# Mutating a minibinder against a bacterial RidA family protein

Target, a bacterial RidA family protein: MTNRKPIFAEKAVKPAGQYSHAIVANGFVHVSGQGPHHPETGALPEDFAGEVRQTLRNLEIILKAAGTDLAHVVKVNSYLSDLGRFQEYNAIYAEFFPTEPPARTTIGCQLNNIQVEIDCVAVLPAA

Starting minibinder, 66 residues: RKFKVYAKKKDGKYYFRVYNKDKKKYSDEYISYSSYQPILASKDGKFYVYYYDKNDDQRYIDLSSK

Predicted starting complex, target first:
């Protein structure tokens, strides 16, 4: 029997529209796109590396609320406002996925006053 | 930029100071209890540094009054 369970993490950035932080179904955690805003202050990091770090930390908050973590991520979708920063992105990204990295797609696209947005899919640890 | 963060990683922690460019002054040393770097951020002219406390909770220092 498939449960479609919404996750709203109290420590995460409040959703800006009609979406959940994540949906848990069939042992998978599907996480909404996160930007680099701080959950409490709303402030943006002063540089691109900070935006990547805060965005990945915002994903981690939601993953932990759903009962998983970054080590269980199986797919990452990355959205960069400037693909010229792809190698800088890779360097910071590796801090969060140092071993057995997930599958990944990266595209360049228009973002609303941020340089990076990331969503992901993770598995729950053994039930 | 009004502030700059100087950070050194040691034993899985970051020891950092904040330099106020307008006042030409360094803060006292702060400790972030994580291998993640502290993050300088701003909103509407207010500045913050994000770091981790001993309990692995993300914290911030509000620099706008300093």

The site combines a target loop, His38 to Glu46, with a helical surface bearing Arg53, Gln54 and Arg57. Binder strand 5 pairs with the loop, Leu40 and Ser42 making backbone hydrogen bonds to target Glu46 and Leu44, respectively. Binder strands 6 and 7 and the loop holding Tyr36 and Gln37 supply further contacts.

All structures and outcomes here are model predictions, with no binding measured. Each variant is built on and compared with the parent sequence, the best design up to that point.

## p.Ile39Val + p.Ala41Ser + p.Ser42Lys + p.Gln58Tyr

This variant is predicted to impair binding severely. It cannot be placed reliably on the target, so only the old contacts offer clues. Binder Ile39 rests against target Pro45, Gly50, Arg53 and Gln54, and binder Ala41 against target Ala43. Binder Ser42 and Gln58 hydrogen-bond to target Glu46 and Gln54, respectively. Any of these could be disturbed, and the parent sequence stays.

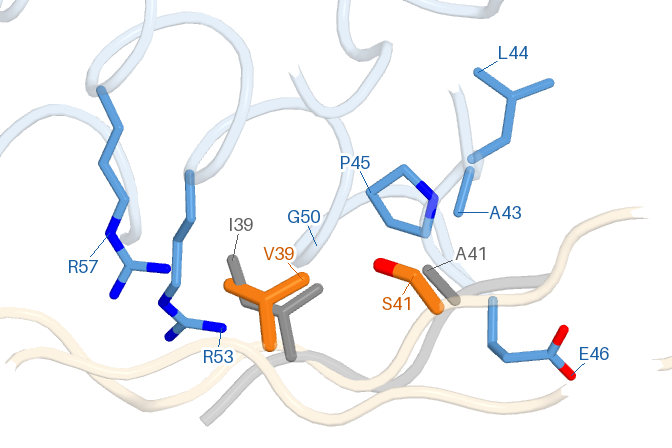
p.Ile39Val and p.Ala41Ser near target Ala43, Pro45 and Arg53, with old side chains gray, new ones orange and target residues blue. Each close-up shows one of several predicted models, with close polar atoms joined by dashes; only those that persist from model to model count as bonds in the text.

## p.Lys21Tyr

The mutation is predicted to be roughly neutral. Neither lysine nor tyrosine in this binder loop holds a lasting contact with the target. Elsewhere, binder Tyr36 reaches target Glu60 while binder Ile39 leaves target Gly50. The tyrosine is not adopted.

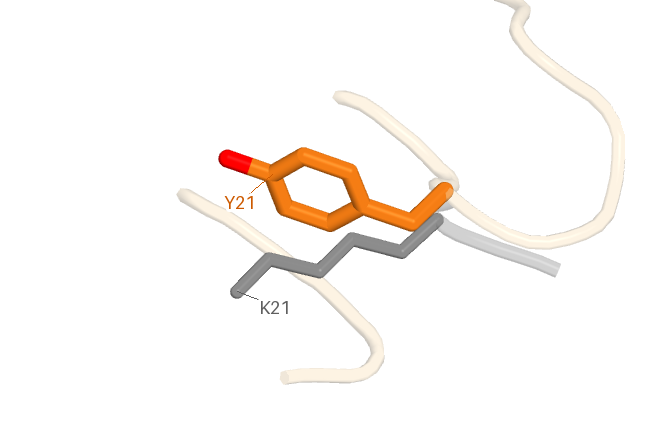
p.Lys21Tyr, with no target residue near enough to draw.

## p.Tyr26Leu + p.Phe47Tyr + p.Tyr50Phe

The modelled interface improves. Binder position 26, in strand 3, stays off the target, and position 47, in strand 6, lies against target Glu46 with either ring. Binder Tyr50 touches target His38 and hydrogen-bonds to Thr41. Phe50 gives up that bond but nestles among target His38, Ala43, Pro45 and Gln54.

Removing the hydroxyl may let the ring fit this partly nonpolar patch better, though this variant alone cannot assign credit. All three mutations enter the parent sequence.

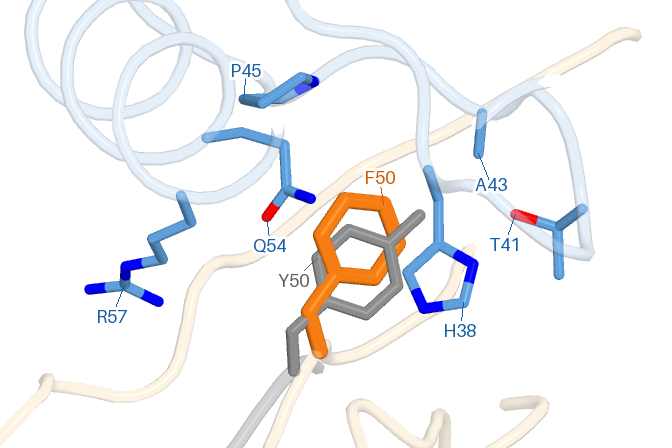
p.Tyr50Phe among target His38, Thr41, Ala43, Pro45 and Gln54.

## p.Arg1Pro + p.Ile39Thr + p.Tyr52Arg

This combination is expected to hurt badly, and the model finds no convincing complex. In the parent sequence, binder Arg1 forms a salt bridge with target Asp47, binder Ile39 touches target Pro45, Gln54 and Arg57, and binder Tyr52 also meets that arginine. Proline removes a charge, threonine is smaller and more polar, and Arg52 could repel target Arg57. These effects cannot be separated, and none of the mutations is kept.

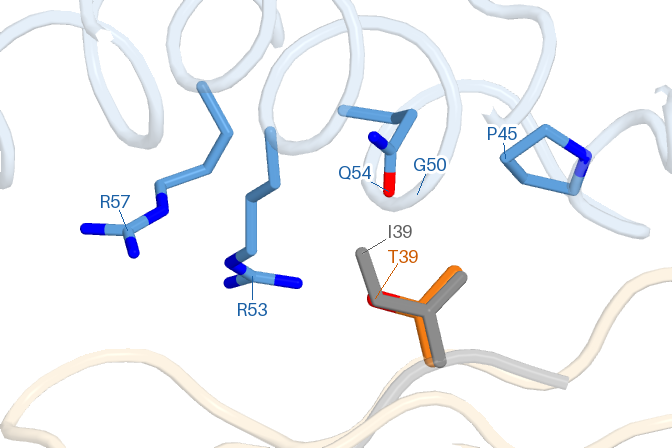
p.Ile39Thr beside target Pro45, Gln54 and Arg57.

## p.Gln37Asp + p.Leu40Ala + p.Ala41Phe + p.Lys43Tyr

The modelled interaction gets much weaker, with no dependable placement of the binder. Binder Gln37 normally engages target Arg53 and Arg57, while binder Leu40, Ala41 and Lys43 line the target loop from Gly42 to Glu46. New aromatic rings might crowd this close strand pairing, but the cause is unresolved. The variant is dropped.

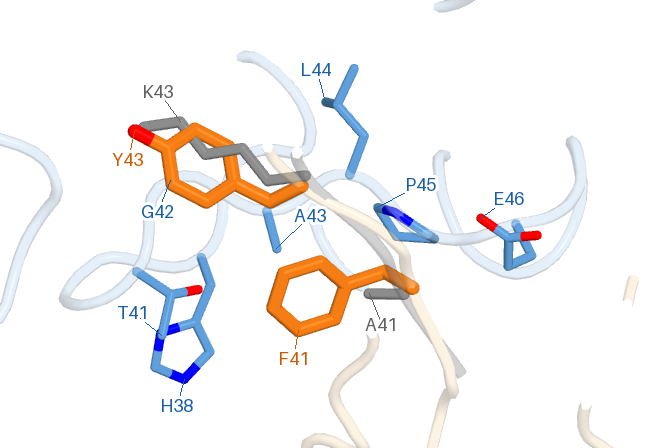
p.Ala41Phe and p.Lys43Tyr laid onto the parent sequence's pose, near target Gly42, Ala43 and Leu44.

## p.Phe50Tyr

Restoring the hydroxyl is predicted to be deleterious. Binder Tyr50 keeps target His38 and hydrogen-bonds to Thr41 and the Ala43 backbone, but loses the phenylalanine's snug contact with target Ala43, Pro45 and Gln54. Binder Tyr36, Gln37 and Ile39 also lose contacts with target Arg57, which binder Asp56 picks up.

This single reversal suggests that Phe50 contributes to the earlier gain, with nonpolar fit worth more here than added hydrogen bonds. Phe50 stays.

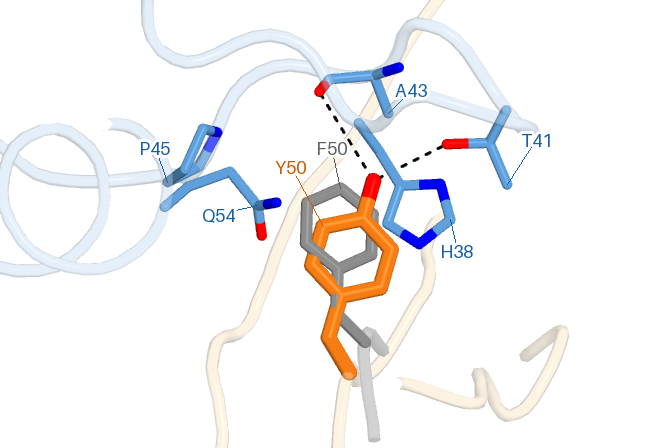
p.Phe50Tyr with target His38, Thr41, Ala43 and Pro45.

## p.Ile39Ala + p.Ala41Val + p.Lys43Glu + p.Tyr52Arg

Together these are predicted to be strongly deleterious, leaving the binder's position uncertain. Alanine removes most of the binder side chain that meets target Pro45, and valine adds bulk beside target Ala43 and Leu44. Binder position 43 reverses its charge, and Arg52 again brings positive charge toward target Arg57. No single culprit is identifiable, and the parent sequence stands.

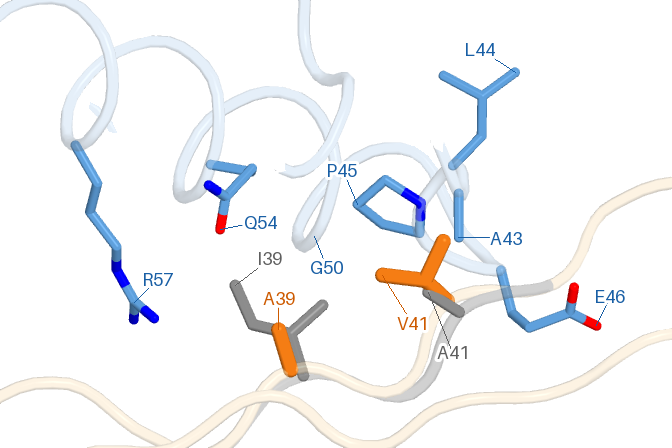
p.Ala41Val and p.Ile39Ala laid onto the parent sequence's pose, near target Ala43, Leu44, Pro45 and Arg57.

## p.Ile39Val

The modelled interface deteriorates. Binder Val39 still touches target Pro45, but exchanges Gln54 and Arg57 for Gly50 and Arg53. Binder Tyr36 loses target Arg57 and Glu60, although binder Tyr52 gains a hydrogen bond to that arginine. Isoleucine's extra carbon probably helps fill the space between the target's loop and helix, and Ile39 is retained.

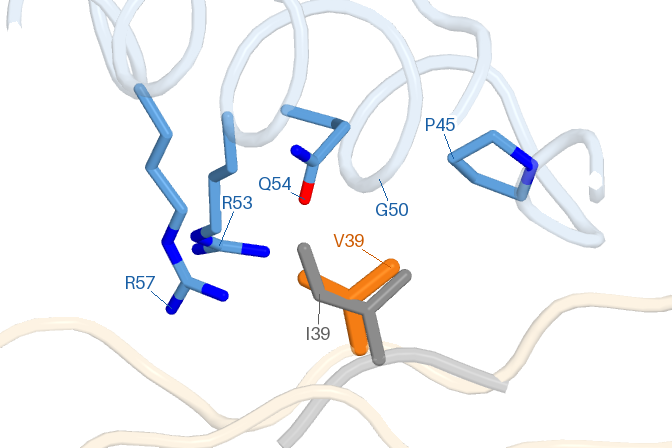
p.Ile39Val near target Pro45, Gly50, Arg53, Gln54 and Arg57.

## p.Tyr36Leu + p.Leu40Ile + p.Lys43Arg + p.Arg59Lys

These mutations are predicted to impair binding greatly. Binder Tyr36 spans target Arg57, Glu60 and Phe96 and hydrogen-bonds to the glutamate, whereas leucine reaches only Phe96. Binder Lys59, in strand 7, loses the arginine's salt bridge to target Glu40.

Binder Ile40 preserves the backbone pairing, and Arg43 adds a hydrogen bond to the target Thr41 backbone. The losses at binder positions 36 and 59 are plausible causes, though neither is isolated. Nothing is carried forward.

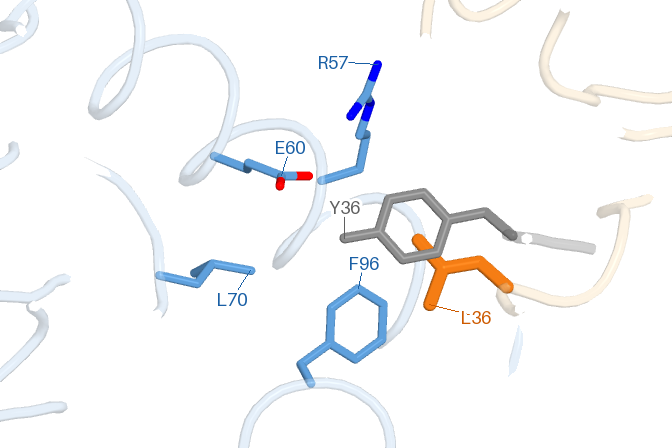
p.Tyr36Leu facing target Arg57, Glu60 and Phe96.

## p.Gln37Glu

The modelled interaction gets stronger. In this binder loop, glutamate turns glutamine's hydrogen bond with target Arg53 into a salt bridge and keeps its own backbone bonded to target Arg57. Binder Lys43 and Gln58 also gain contacts with the target loop. The two side chains are nearly the same shape, so negative charge beside the arginines is the likely benefit. Glu37 joins the parent sequence.

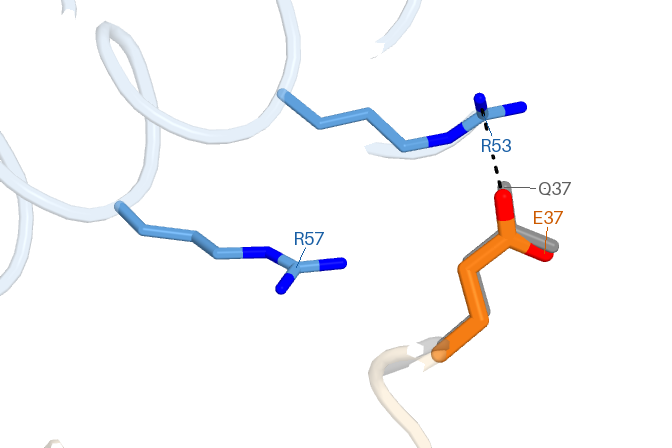
p.Gln37Glu next to target Arg53 and Arg57.

## p.Asp22Lys

This charge reversal is expected to hurt considerably. Neither residue in this binder loop makes steady contact with the target. Elsewhere a few contacts shift, with binder Phe50 losing target Pro45 and binder Ile39 gaining target Arg53, but they do not explain so large an effect. Asp22 stays.

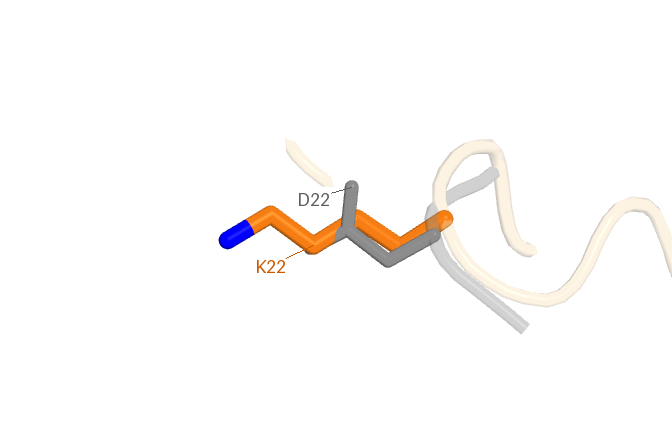
p.Asp22Lys, with no target residue in drawing range.

## p.Tyr36Asp + p.Lys43Thr + p.Phe50Ser

The variant is predicted to impair binding. Binder Asp36 forms salt bridges with target Arg53 and Arg57, but loses Glu60 and sits near the like charge of target Glu95. Binder Thr43 keeps target Ala43 while losing the bond to the Thr41 backbone. Binder Ser50 hydrogen-bonds to target Arg57 but abandons the patch that phenylalanine covers. The new polar contacts apparently cannot offset the combined losses, so the parent sequence is unchanged.

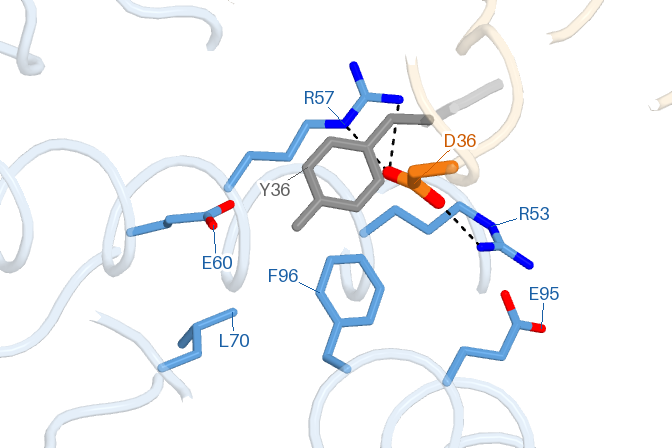
p.Tyr36Asp among target Arg53, Arg57, Glu60, Glu95 and Phe96.

## p.Lys21Tyr + p.Asp28Lys + p.Tyr51Ser + p.Ser65Asn

This set is predicted to be beneficial. Binder position 51 is in strand 6 and the others are in loops, and none holds a stable target contact before or after. Binder Lys43 gains target Gly42 but loses its bond to Thr41, and binder Tyr60 leaves target His38. These shifts do not account for the gain. Tyr21 alone is about neutral in an earlier background, and no mutation can be singled out. All four are carried forward.

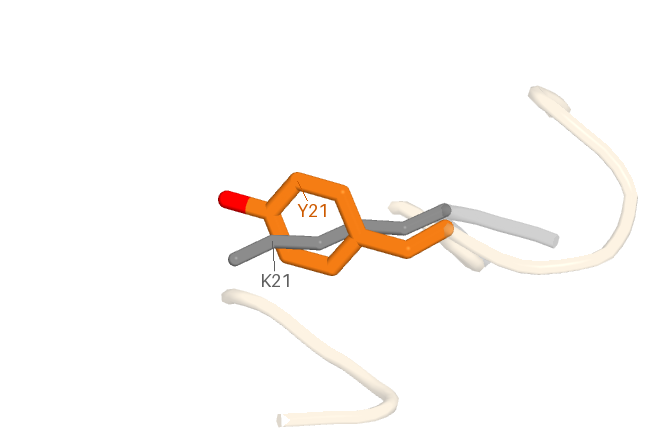
p.Lys21Tyr, too far from the target for any of its residues to be drawn.

## p.Leu40Tyr + p.Phe50Tyr + p.Tyr60Arg

The modelled interface deteriorates sharply, and no trustworthy arrangement emerges. Binder Leu40 normally pairs with and leans against target Glu46, and binder Tyr60 covers target Glu40 and Thr41. Tyr50 is already predicted to be unfavorable alone, but the share due to the bulkier Tyr40 or charged Arg60 is unknown. The variant is set aside.

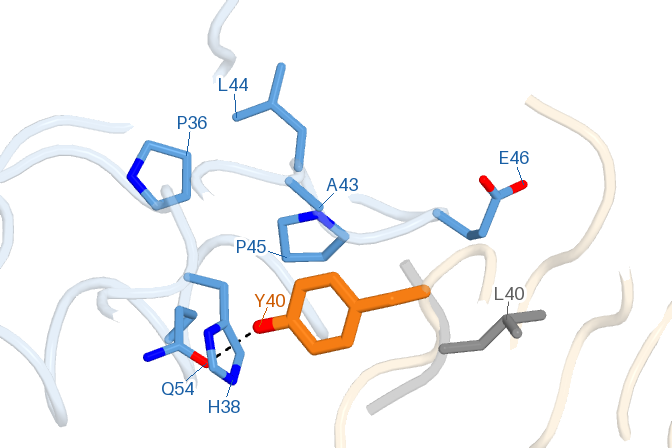
p.Leu40Tyr near target Leu44, Pro45 and Glu46.

## p.Arg1Lys

The predicted binding is essentially unchanged. By now the binder's first residue has no persistent target contact, and lysine adds none while preserving the charge. Arg1 remains.

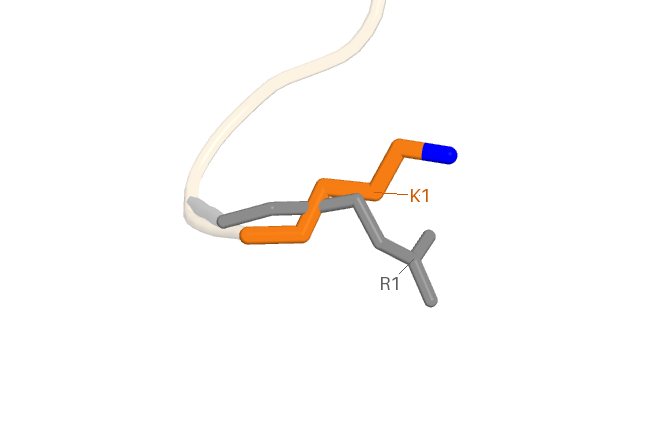
p.Arg1Lys, with no target residue close enough to show.

## p.Tyr52Pro

Proline is expected to hurt a great deal. It loses the contact of binder Tyr52 with target Arg57. Binder Tyr36 also lets go of target Glu60, and binder Glu37 loses its salt bridge to target Arg53. Proline lacks a backbone NH and fits poorly in strands, so distortion of strand 6 may compound the missing ring. Tyr52 is kept.

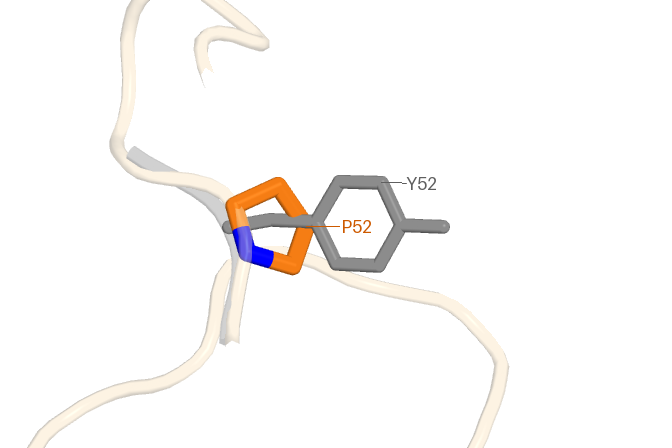
p.Tyr52Pro, with the old binder laid onto the new pose and no target residue near enough to draw.

## The resulting design

The best design carries p.Lys21Tyr + p.Tyr26Leu + p.Asp28Lys + p.Gln37Glu + p.Phe47Tyr + p.Tyr50Phe + p.Tyr51Ser + p.Ser65Asn. It is predicted to bind far better than the start, with a confidently modelled interface.

Final sequence: RKFKVYAKKKDGKYYFRVYNYDKKKLSKEYISYSSYEPILASKDGKYYVFSYDKNDDQRYIDLSNK

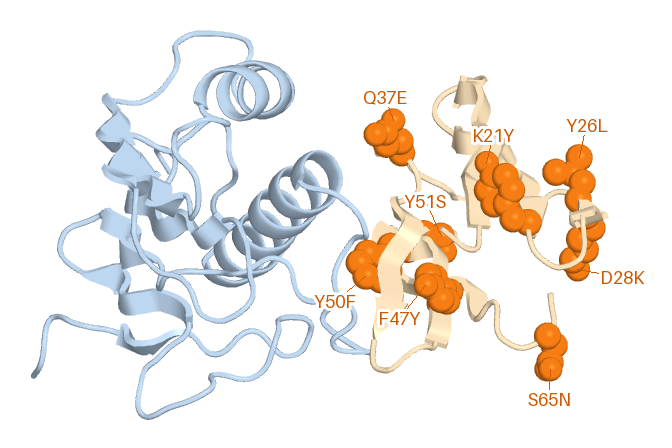
The whole final complex, with the target pale blue, the binder pale orange and side chains that differ from the start as orange spheres.

## What this target wants from a binder

The predictions favor a strand paired with the target loop through binder Leu40 and Ser42, supported by nonpolar side chains around target Pro45. Isoleucine is preferred to valine at binder position 39, and phenylalanine to tyrosine at 50.

On the helical side, they favor binder Glu37 opposite target Arg53, with the rings of binder Tyr36 and Tyr52 against target Arg57. The final model also pairs binder Asp56, Asp57 and Arg59 with target Lys64, Lys11 and Glu40, respectively, though their individual value is untested.

The predictions argue against shrinking binder Ile39, trading the fit of Phe50 for hydrogen bonds, or placing proline at 52. Every variant with multiple mutations in strand 5 fares badly. Positions away from the interface also need care, as the large predicted cost of lysine at binder position 22 shows.